# Substitutions in a nanobody directed at an HTH cro/C1-type domain-containing protein

Target, an HTH cro/C1-type domain-containing protein: MRKKEDKYDFRAFGLAIKEARLKRGLTREQVGALIEIDPRYLTNIENKGQHPSIQVLYDLVSLLHVSVDEFFLPANNLVKSTRRLQIEKYMDSFTDKELSLMETLASGINEARNIED

Starting binder, a 126-residue nanobody (VHH): EVQLVESGGGLVQAGDSLRLSCTASGRVLGIKHGAWFRQAPGKEREFVSVINPRSGSTDYADSVRGRFSISADSAKNTVYLQMNSLKPEDTAVYYCAVRVVVRSPRTGRDIAQFHWGQGTQVTVSS

Predicted structure:
Amino acid sequence: MRKKEDKYDFRAFGLAIKEARLKRGLTREQVGALIEIDPRYLTNIENKGQHPSIQVLYDLVSLLHVSVDEFFLPANNLVKSTRRLQIEKYMDSFTDKELSLMETLASGINEARNIED
Amino acid sequence: EVQLVESGGGLVQAGDSLRLSCTASGRVLGIKHGAWFRQAPGKEREFVSVINPRSGSTDYADSVRGRFSISADSAKNTVYLQMNSLKPEDTAVYYCAVRVVVRSPRTGRDIAQFHWGQGTQVTVSS
């Protein structure tokens, strides 16, 4: 077990959970009902950096659509081209069917790129 | 492998009623909690209602309290939303969210998983 001072600081994640909950019009009691946790435990997660169990982490990010990558993967200085950013913005407005078509296209490009003469 | 299928949406007039259904299919052993959310164009997906089928406990967003009623049929793995006295402000895509019990293929244990439906459009004209 890690010492307390060596543990990840969940306070930024907790704040994101709180903001996502409030934007969706959910009380802590309603979240607790949906994922079967005590609302006081959720208060501690949101406000006091309480470390959630893996199950509670999964349930919260799944319910509230909070990015796992933002908090638990190091942010690298990946320089994204303007073209890449514009494509990402277009995809934000796509339906699931349109995203499926994009996935098919991307898969086809990848396979064509891997074909060697 | 678990799929949620919403149905019952459509175009209606203000004051009308609609009943939405959300059925969990696949290797689902049961449902623990059911909820409805909605997303109007340009807005965040917002909470509408929740039910615990075992206890019968329900809760609602203030904007729909008294007009909407959530229920569940545990034998059919189905959650319902009865929407009465519909207003144009209720126009949105409605999503069900269900916490289902499945048998984990990796461990053989029963686990609870949270799943979202694909959404059903409800349009209320004045």
């Amino acid at each position: 077990m890690r010492k307390k001072e060596d543990k990840y600081d969940f306070r930024a994640f907790g704040l994101a959970i709180k903001e996502a909950r409030l934007k969706r019009g959910l009380t802590r009691e309603q979240v607790g009902a949906l994922i079967e946790i005590d609302p006081r435990y959720l208060t501690n997660i949101e406000n006091k950096g309480q470390h959630p169990s893996i199950q509670v982490l999964y349930d919260l990010v799944s319910l509230l659509h909070v990015s796992v990558d933002e908090f638990f993967l190091p942010a690298n200085n990946l320089v994204k081209s303007t073209r890449r950013l514009q494509i990402e913005k277009y995809m934000d407005s796509f339906t699931d069917k349109e995203l499926s078509l994009m996935e098919t296209l991307a898969s086809g490009i990848n396979e064509a790129r891997n074909i060697e003469d | 492998e678990v799929q949620l299928v919403e149905s019952g949406g459509g175009l209606v007039q203000a004051g009308d009623s609609l009943r939405l259904s959300c059925t969990a299919s696949g290797r689902v052993l049961g449902i623990k909690h059911g909820a409805w959310f909605r997303q109007a164009p340009g807005k965040e997906r917002e909470f509408v209602s929740v039910i615990n089928p075992r206890s019968g406990s329900t809760d609602y967003a203030d904007s729909v309290r008294g007009r909407f009623s959530i229920s569940a049929d545990s034998a059919k793995n189905t959650v319902y939303l009865q929407m009465n006295s519909l207003k144009p402000e209720d126009t949105a895509v409605y999503y069900c969210a269900v916490r289902v019990v499945v048998r984990s293929p990796r461990t053989g244990r029963d686990i609870a998983q949270f799943h979202w439906g694909q959404g059903t459009q409800v349009t209320v004209s004045s």

The target site comprised Lys23, Arg24, Gln30, Ala33, Leu34, Ile35, Gln55, Tyr58, Asp59, Ser62 and Leu63 in helices, with Gly25, Leu26, Glu36 and His65 in loops. Numbering is sequential along each chain and follows no antibody scheme.

All structures and changes in binding were computed, not measured. Each variant was made from, and compared with, the best design so far, termed the template. The first template was the starting binder, which had no reliably modelled position on the target.

## 1. A35W

With A35W, predicted binding deteriorated relative to the template. The substitution replaced a methyl group in CDR1 with a bulky indole. Neither design could be placed on the target with confidence, so no contact accounted for the decline. Ala35 was retained.

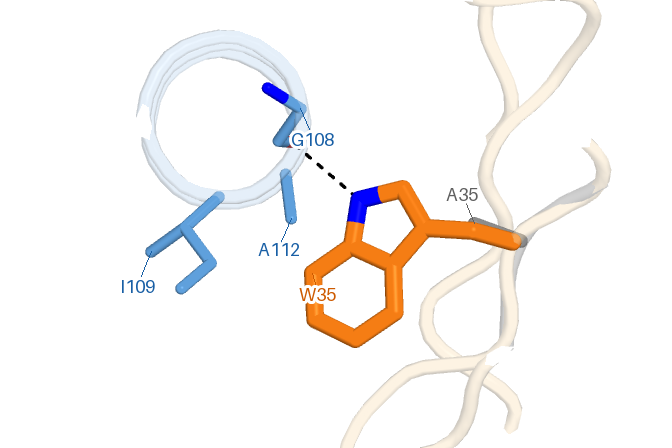
A35W near target Gly108, Ile109 and Ala112, with the old binder laid onto the new pose, the old side chain gray, the new one orange and target residues blue. The close-ups each come from a single predicted structure, whose polar contacts are dashed; only those that persist from model to model count as bonds in the text.

## 2. R99F

The predicted outcome of R99F for engagement of the target was a loss. An aromatic ring replaced a positive charge in CDR3, but the binding geometry remained uncertain and offered no explanation. Arg99 was kept.

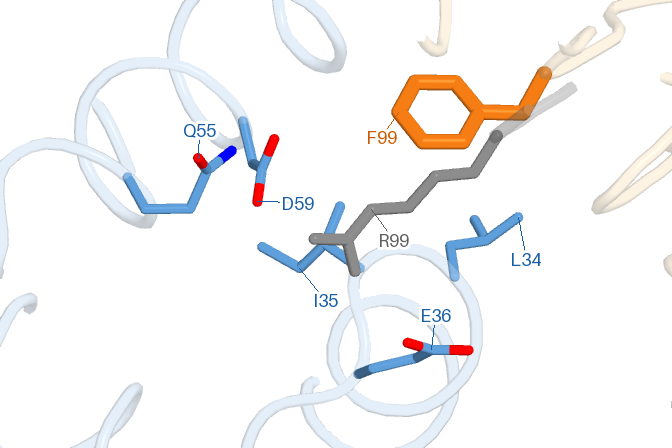
R99F with target Leu34, Ile35, Glu36, Gln55 and Asp59.

## 3. V50L

The computed effect of V50L on binding was strongly favorable. Whereas the Val50 design had no dependable pose, Leu50 in CDR2 packed against target Gln30, Ala33 and Leu34. Leucine is one carbon longer than valine and branches farther from the backbone, which probably let it reach this largely nonpolar patch of helix. The variant became the template.

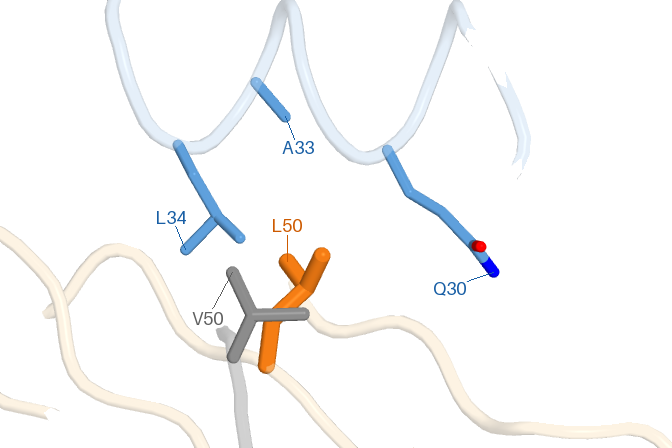
V50L with target Gln30, Ala33 and Leu34.

## 4. H33R/R99L

Bearing H33R/R99L, the binder was predicted to bind with about unchanged strength. In CDR1, His33 had hydrogen-bonded to the backbone of target Ala33 and Leu34 and packed against Leu34 and Glu36. Arg33 kept the packing and the Ala33 bond, lost the Leu34 bond and formed a salt bridge with Glu36.

In CDR3, Arg99 had formed salt bridges with target Glu36 and Asp59, whereas Leu99 only grazed Leu34 and Glu36. Framework Trp116 gained a hydrogen bond to the backbone of target Ser62 and contact with Leu63. These gains and the relocated positive charge may have offset the losses, although the substitutions were not separated. Neither was carried forward.

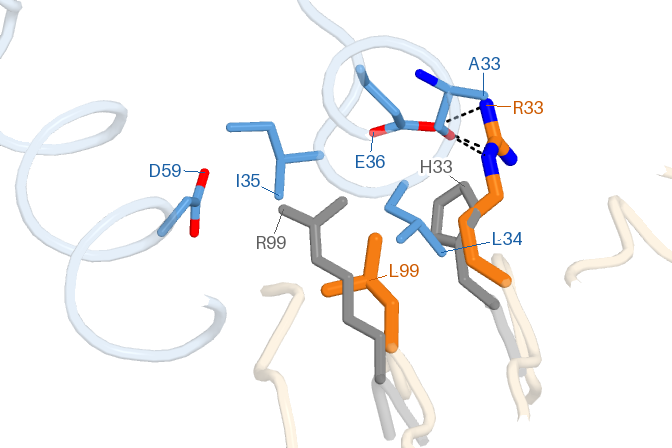
H33R/R99L with target Ala33, Leu34, Ile35, Glu36 and Asp59.

## 5. F114V

F114V was predicted to be roughly neutral for binding. Phe114 in CDR3 had rested against target Leu34 and Leu63, while the smaller valine lay against Ser62. Binder Ala35 gained contact with target Leu34, Arg99 with Ile35, and Trp116 hydrogen-bonded to the Ser62 backbone. The ring thus appeared dispensable, perhaps because other residues compensated. The template was unchanged.

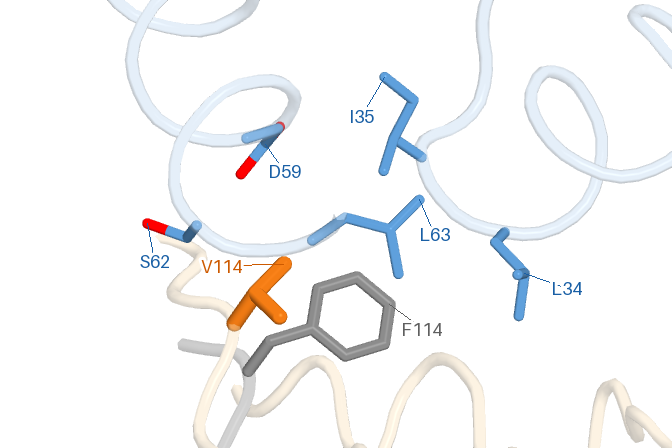
F114V with target Leu34, Ile35, Asp59, Ser62 and Leu63.

## 6. L50A

With L50A, modelled binding deteriorated. Of the three target residues that Leu50 had covered, Gln30, Ala33 and Leu34, alanine reached only Leu34, and only marginally. A methyl group was presumably too short to fill the space, and Leu50 stayed.

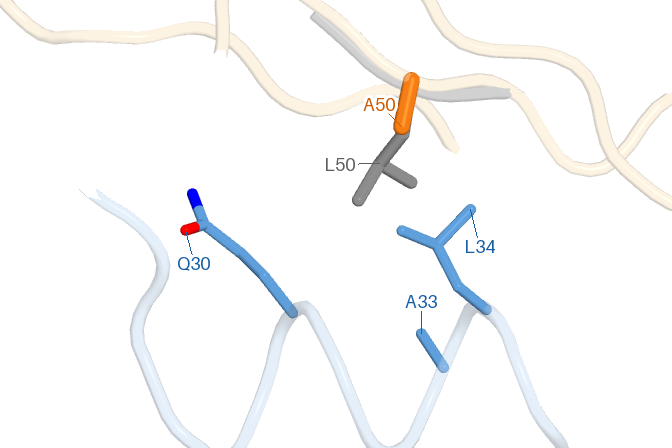
L50A with target Gln30, Ala33 and Leu34.

## 7. D59E/R106K

The computed outcome of D59E/R106K was a large loss of binding. The binder's Asp59, in CDR2, had packed against and hydrogen-bonded to target Gln30, while Arg106 in CDR3 had made no persistent contact. Although both substitutions conserved charge, the variant had no reliable pose. The extra methylene of glutamate may have disrupted the fit to Gln30, but an indirect effect of Lys106 could not be excluded. Both were discarded.

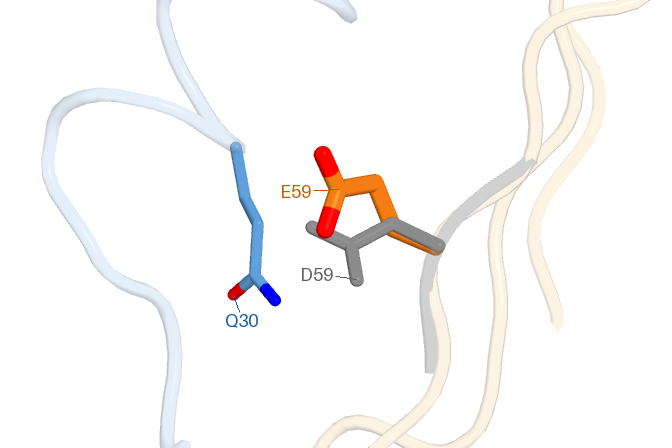
D59E with target Gln30.

## 8. Q113T

The predicted effect of Q113T on binding was favorable. Gln113 in CDR3 had packed against target Tyr58, which threonine merely brushed, so the gain seemed to arise elsewhere. Binder Phe114 formed a hydrogen bond from its backbone to Tyr58 while losing contact with Leu34. Framework Phe37 reached target Leu63, and Trp116 bonded to the Ser62 backbone.

The shorter, β-branched residue may have let CDR3 settle differently against the helix. The Trp116 bond was unlikely to be the whole explanation, since it had also appeared in two neutral variants. The template now carried V50L/Q113T.

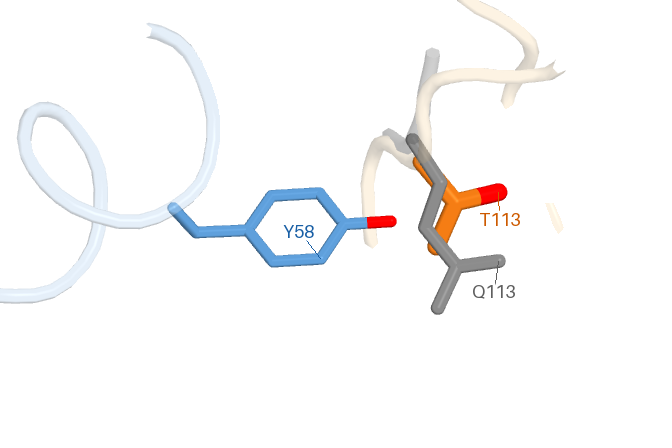
Q113T with target Tyr58, with the old binder laid onto the new pose.

## 9. L50S/R99E

Bearing L50S/R99E, the binder was expected to bind much less strongly. Leu50 had covered target Gln30, Ala33 and Leu34, and Arg99 had packed against Ile35 while pairing with Glu36 and Asp59. The variant could no longer be placed with confidence. Serine offers little nonpolar surface, and glutamate would bring negative charge toward two target carboxylates. Either could have contributed, and neither was adopted.

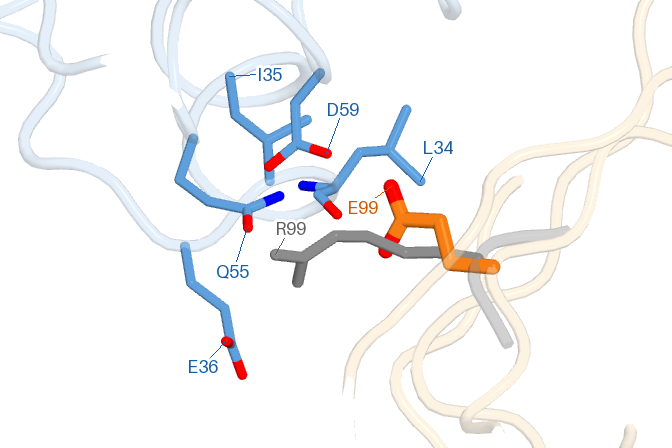
R99E with target Leu34, Ile35, Glu36, Gln55 and Asp59, with the variant laid onto the earlier design's pose.

## 10. A112E

A112E was computed to be about neutral for binding. Ala112 in CDR3 had made only slight contact with target Gln55 and Tyr58, and the glutamate lay near the like-charged Glu36. Binder His33 exchanged its hydrogen bond to the Leu34 backbone for one to Glu36, and Arg99 gained a bond to the Ile35 backbone. These adjustments may have balanced any repulsion. Ala112 was retained.

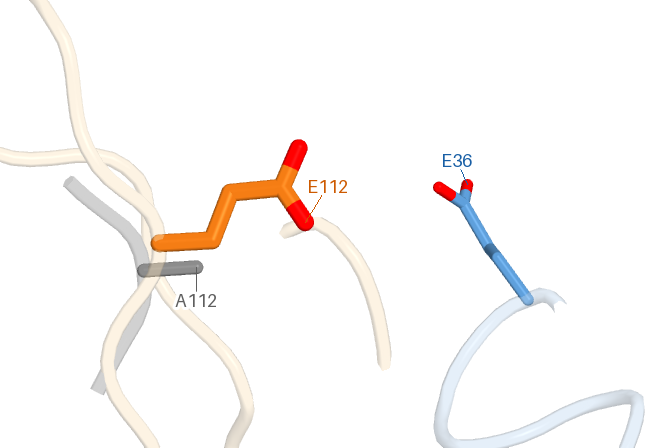
A112E with target Glu36.

## 11. L50Y

With L50Y, predicted binding deteriorated sharply. Tyrosine kept contact with target Ala33 and Leu34 but not Gln30. In CDR3, Phe114 regained contact with Leu34 but lost both its backbone hydrogen bond to Tyr58 and its packing against Ser62. The large, rigid ring probably fitted poorly enough to shift the binder across the site. The template kept Leu50.

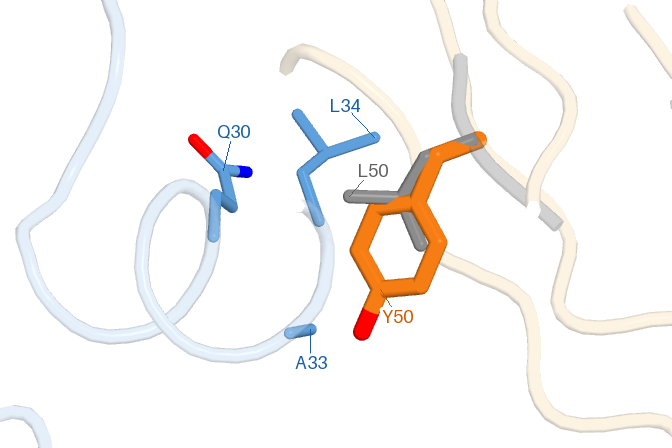
L50Y with target Gln30, Ala33 and Leu34.

## 12. D59G

The modelled outcome of D59G was a large loss of binding. The binder's Asp59 had both packed against and hydrogen-bonded to target Gln30, whereas glycine made no lasting contact. Leu50 also lost target Ala33, and Phe114 lost its backbone bond to Tyr58. This single substitution suggested that the aspartate helped position the wider interface, although the added flexibility of glycine may also have mattered. The aspartate was kept.

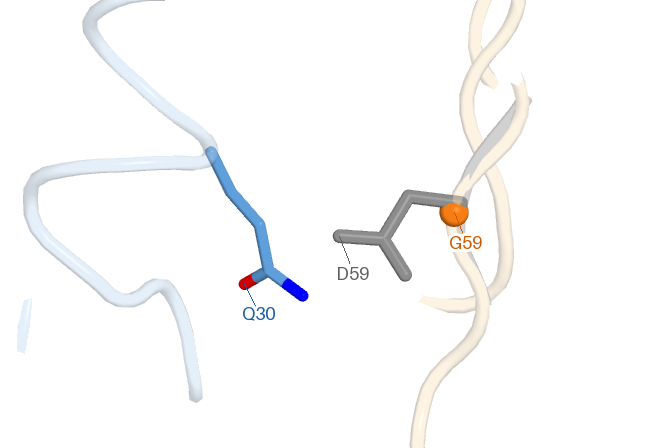
D59G with target Gln30.

## 13. R99N

The computed effect of R99N on binding was unfavorable. Asparagine replaced the Arg99 salt bridges to target Glu36 and Asp59, and the packing against Ile35, with a hydrogen bond to the Leu34 backbone. Binder Lys32 gained contact with Glu36 and His33 with target Ala33, but the His33 bond to Leu34 and the Phe114 bond to Tyr58 were lost.

A short, neutral amide was probably a poor partner for the acidic pair. Unlike H33R/R99L, this variant introduced no replacement positive charge. Arg99 remained.

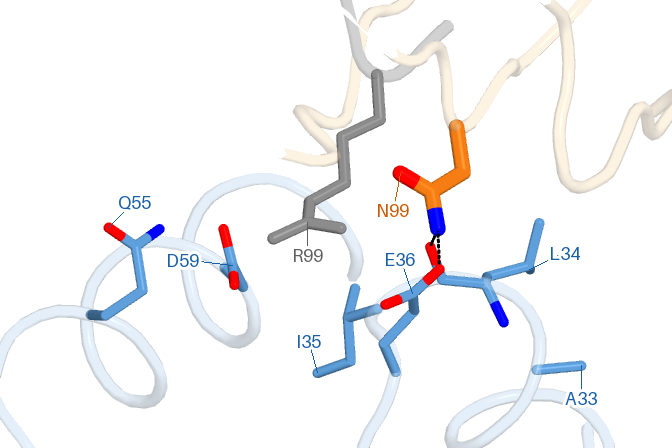
R99N with target Ala33, Leu34, Ile35, Glu36, Gln55 and Asp59.

## 14. H33S/F114I

Bearing H33S/F114I, the binder was predicted to bind more strongly. Ser33 preserved the packing and backbone hydrogen bond that His33 had made with target Leu34, but gave up the Ala33 bond and the Glu36 contact. Ile114 kept the backbone bond to Tyr58 and packed against target Asp59 and Ser62, where Phe114 had contacted Ile35, Ser62 and Leu63.

The smaller side chains may have allowed a closer fit, but the contacts did not clearly explain the gain, and neither substitution was tested alone. Both entered the template.

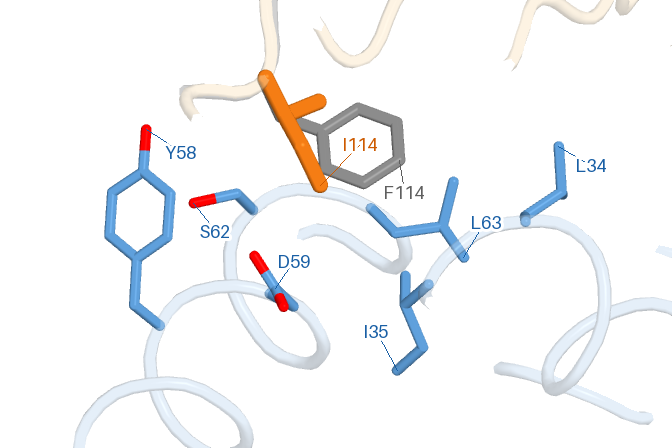
F114I with target Leu34, Ile35, Tyr58, Asp59, Ser62 and Leu63.

## 15. L50F/T113E

L50F/T113E was predicted to be highly detrimental to binding. Like leucine, Phe50 packed against target Gln30, Ala33 and Leu34, and like threonine, Glu113 only skimmed Tyr58. Binder Ala35 lost contact with Leu34, a small change for so large a decline. Crowding by the ring would be consistent with L50Y, but the added negative charge could also have contributed. The variant was not adopted.

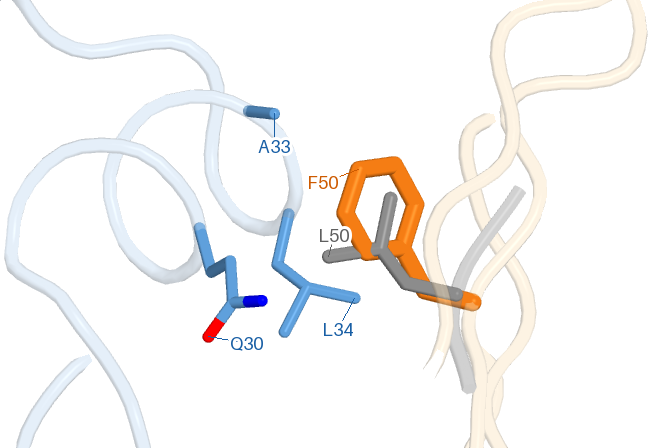
L50F with target Gln30, Ala33 and Leu34.

## Best design and requirements of the site

The best design carried H33S/V50L/Q113T/F114I. It had a confidently modelled interface and far better predicted binding than the starting binder.

Its sequence was: EVQLVESGGGLVQAGDSLRLSCTASGRVLGIKSGAWFRQAPGKEREFVSLINPRSGSTDYADSVRGRFSISADSAKNTVYLQMNSLKPEDTAVYYCAVRVVVRSPRTGRDIATIHWGQGTQVTVSS

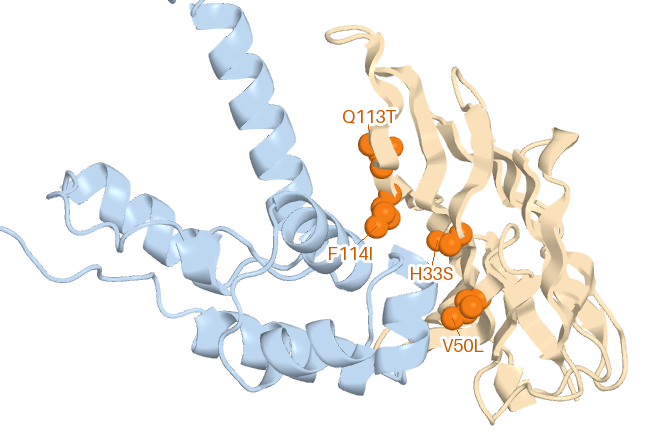
The final complex, with the target pale blue, the binder pale orange and side chains that differ from the start shown as orange spheres.

The predictions favored a medium-sized aliphatic residue, leucine, at binder position 50 against target Gln30, Ala33 and Leu34, with the binder's Asp59 hydrogen-bonded to Gln30. Binder Ser33 and Ala35 also lay against Leu34. The target's acidic pair, Glu36 and Asp59, was best served by nearby positive charge, supplied by Arg99 to both and by Lys32 to Glu36.

Along the target helix bearing Tyr58 and Ser62, the models favored threonine at binder position 113 and, in combination with Ser33, isoleucine at 114, whose backbone bonded to Tyr58. Framework residues completed the interface. Trp116 bonded to the backbone of target Ser62 and packed against Leu63 and His65, Phe37 contacted Leu26 and Leu63, and Glu44 contacted Lys23. Phe47 lay against Leu26 and Gln30 and shared a backbone hydrogen bond with Arg24.

The predictions disfavored smaller or aromatic residues at binder position 50, removal of the binder's Asp59 side chain, and uncompensated loss of the Arg99 charge. Glutamate at binder position 59, 99 or 113 was also suspect, although each was tested only alongside another substitution.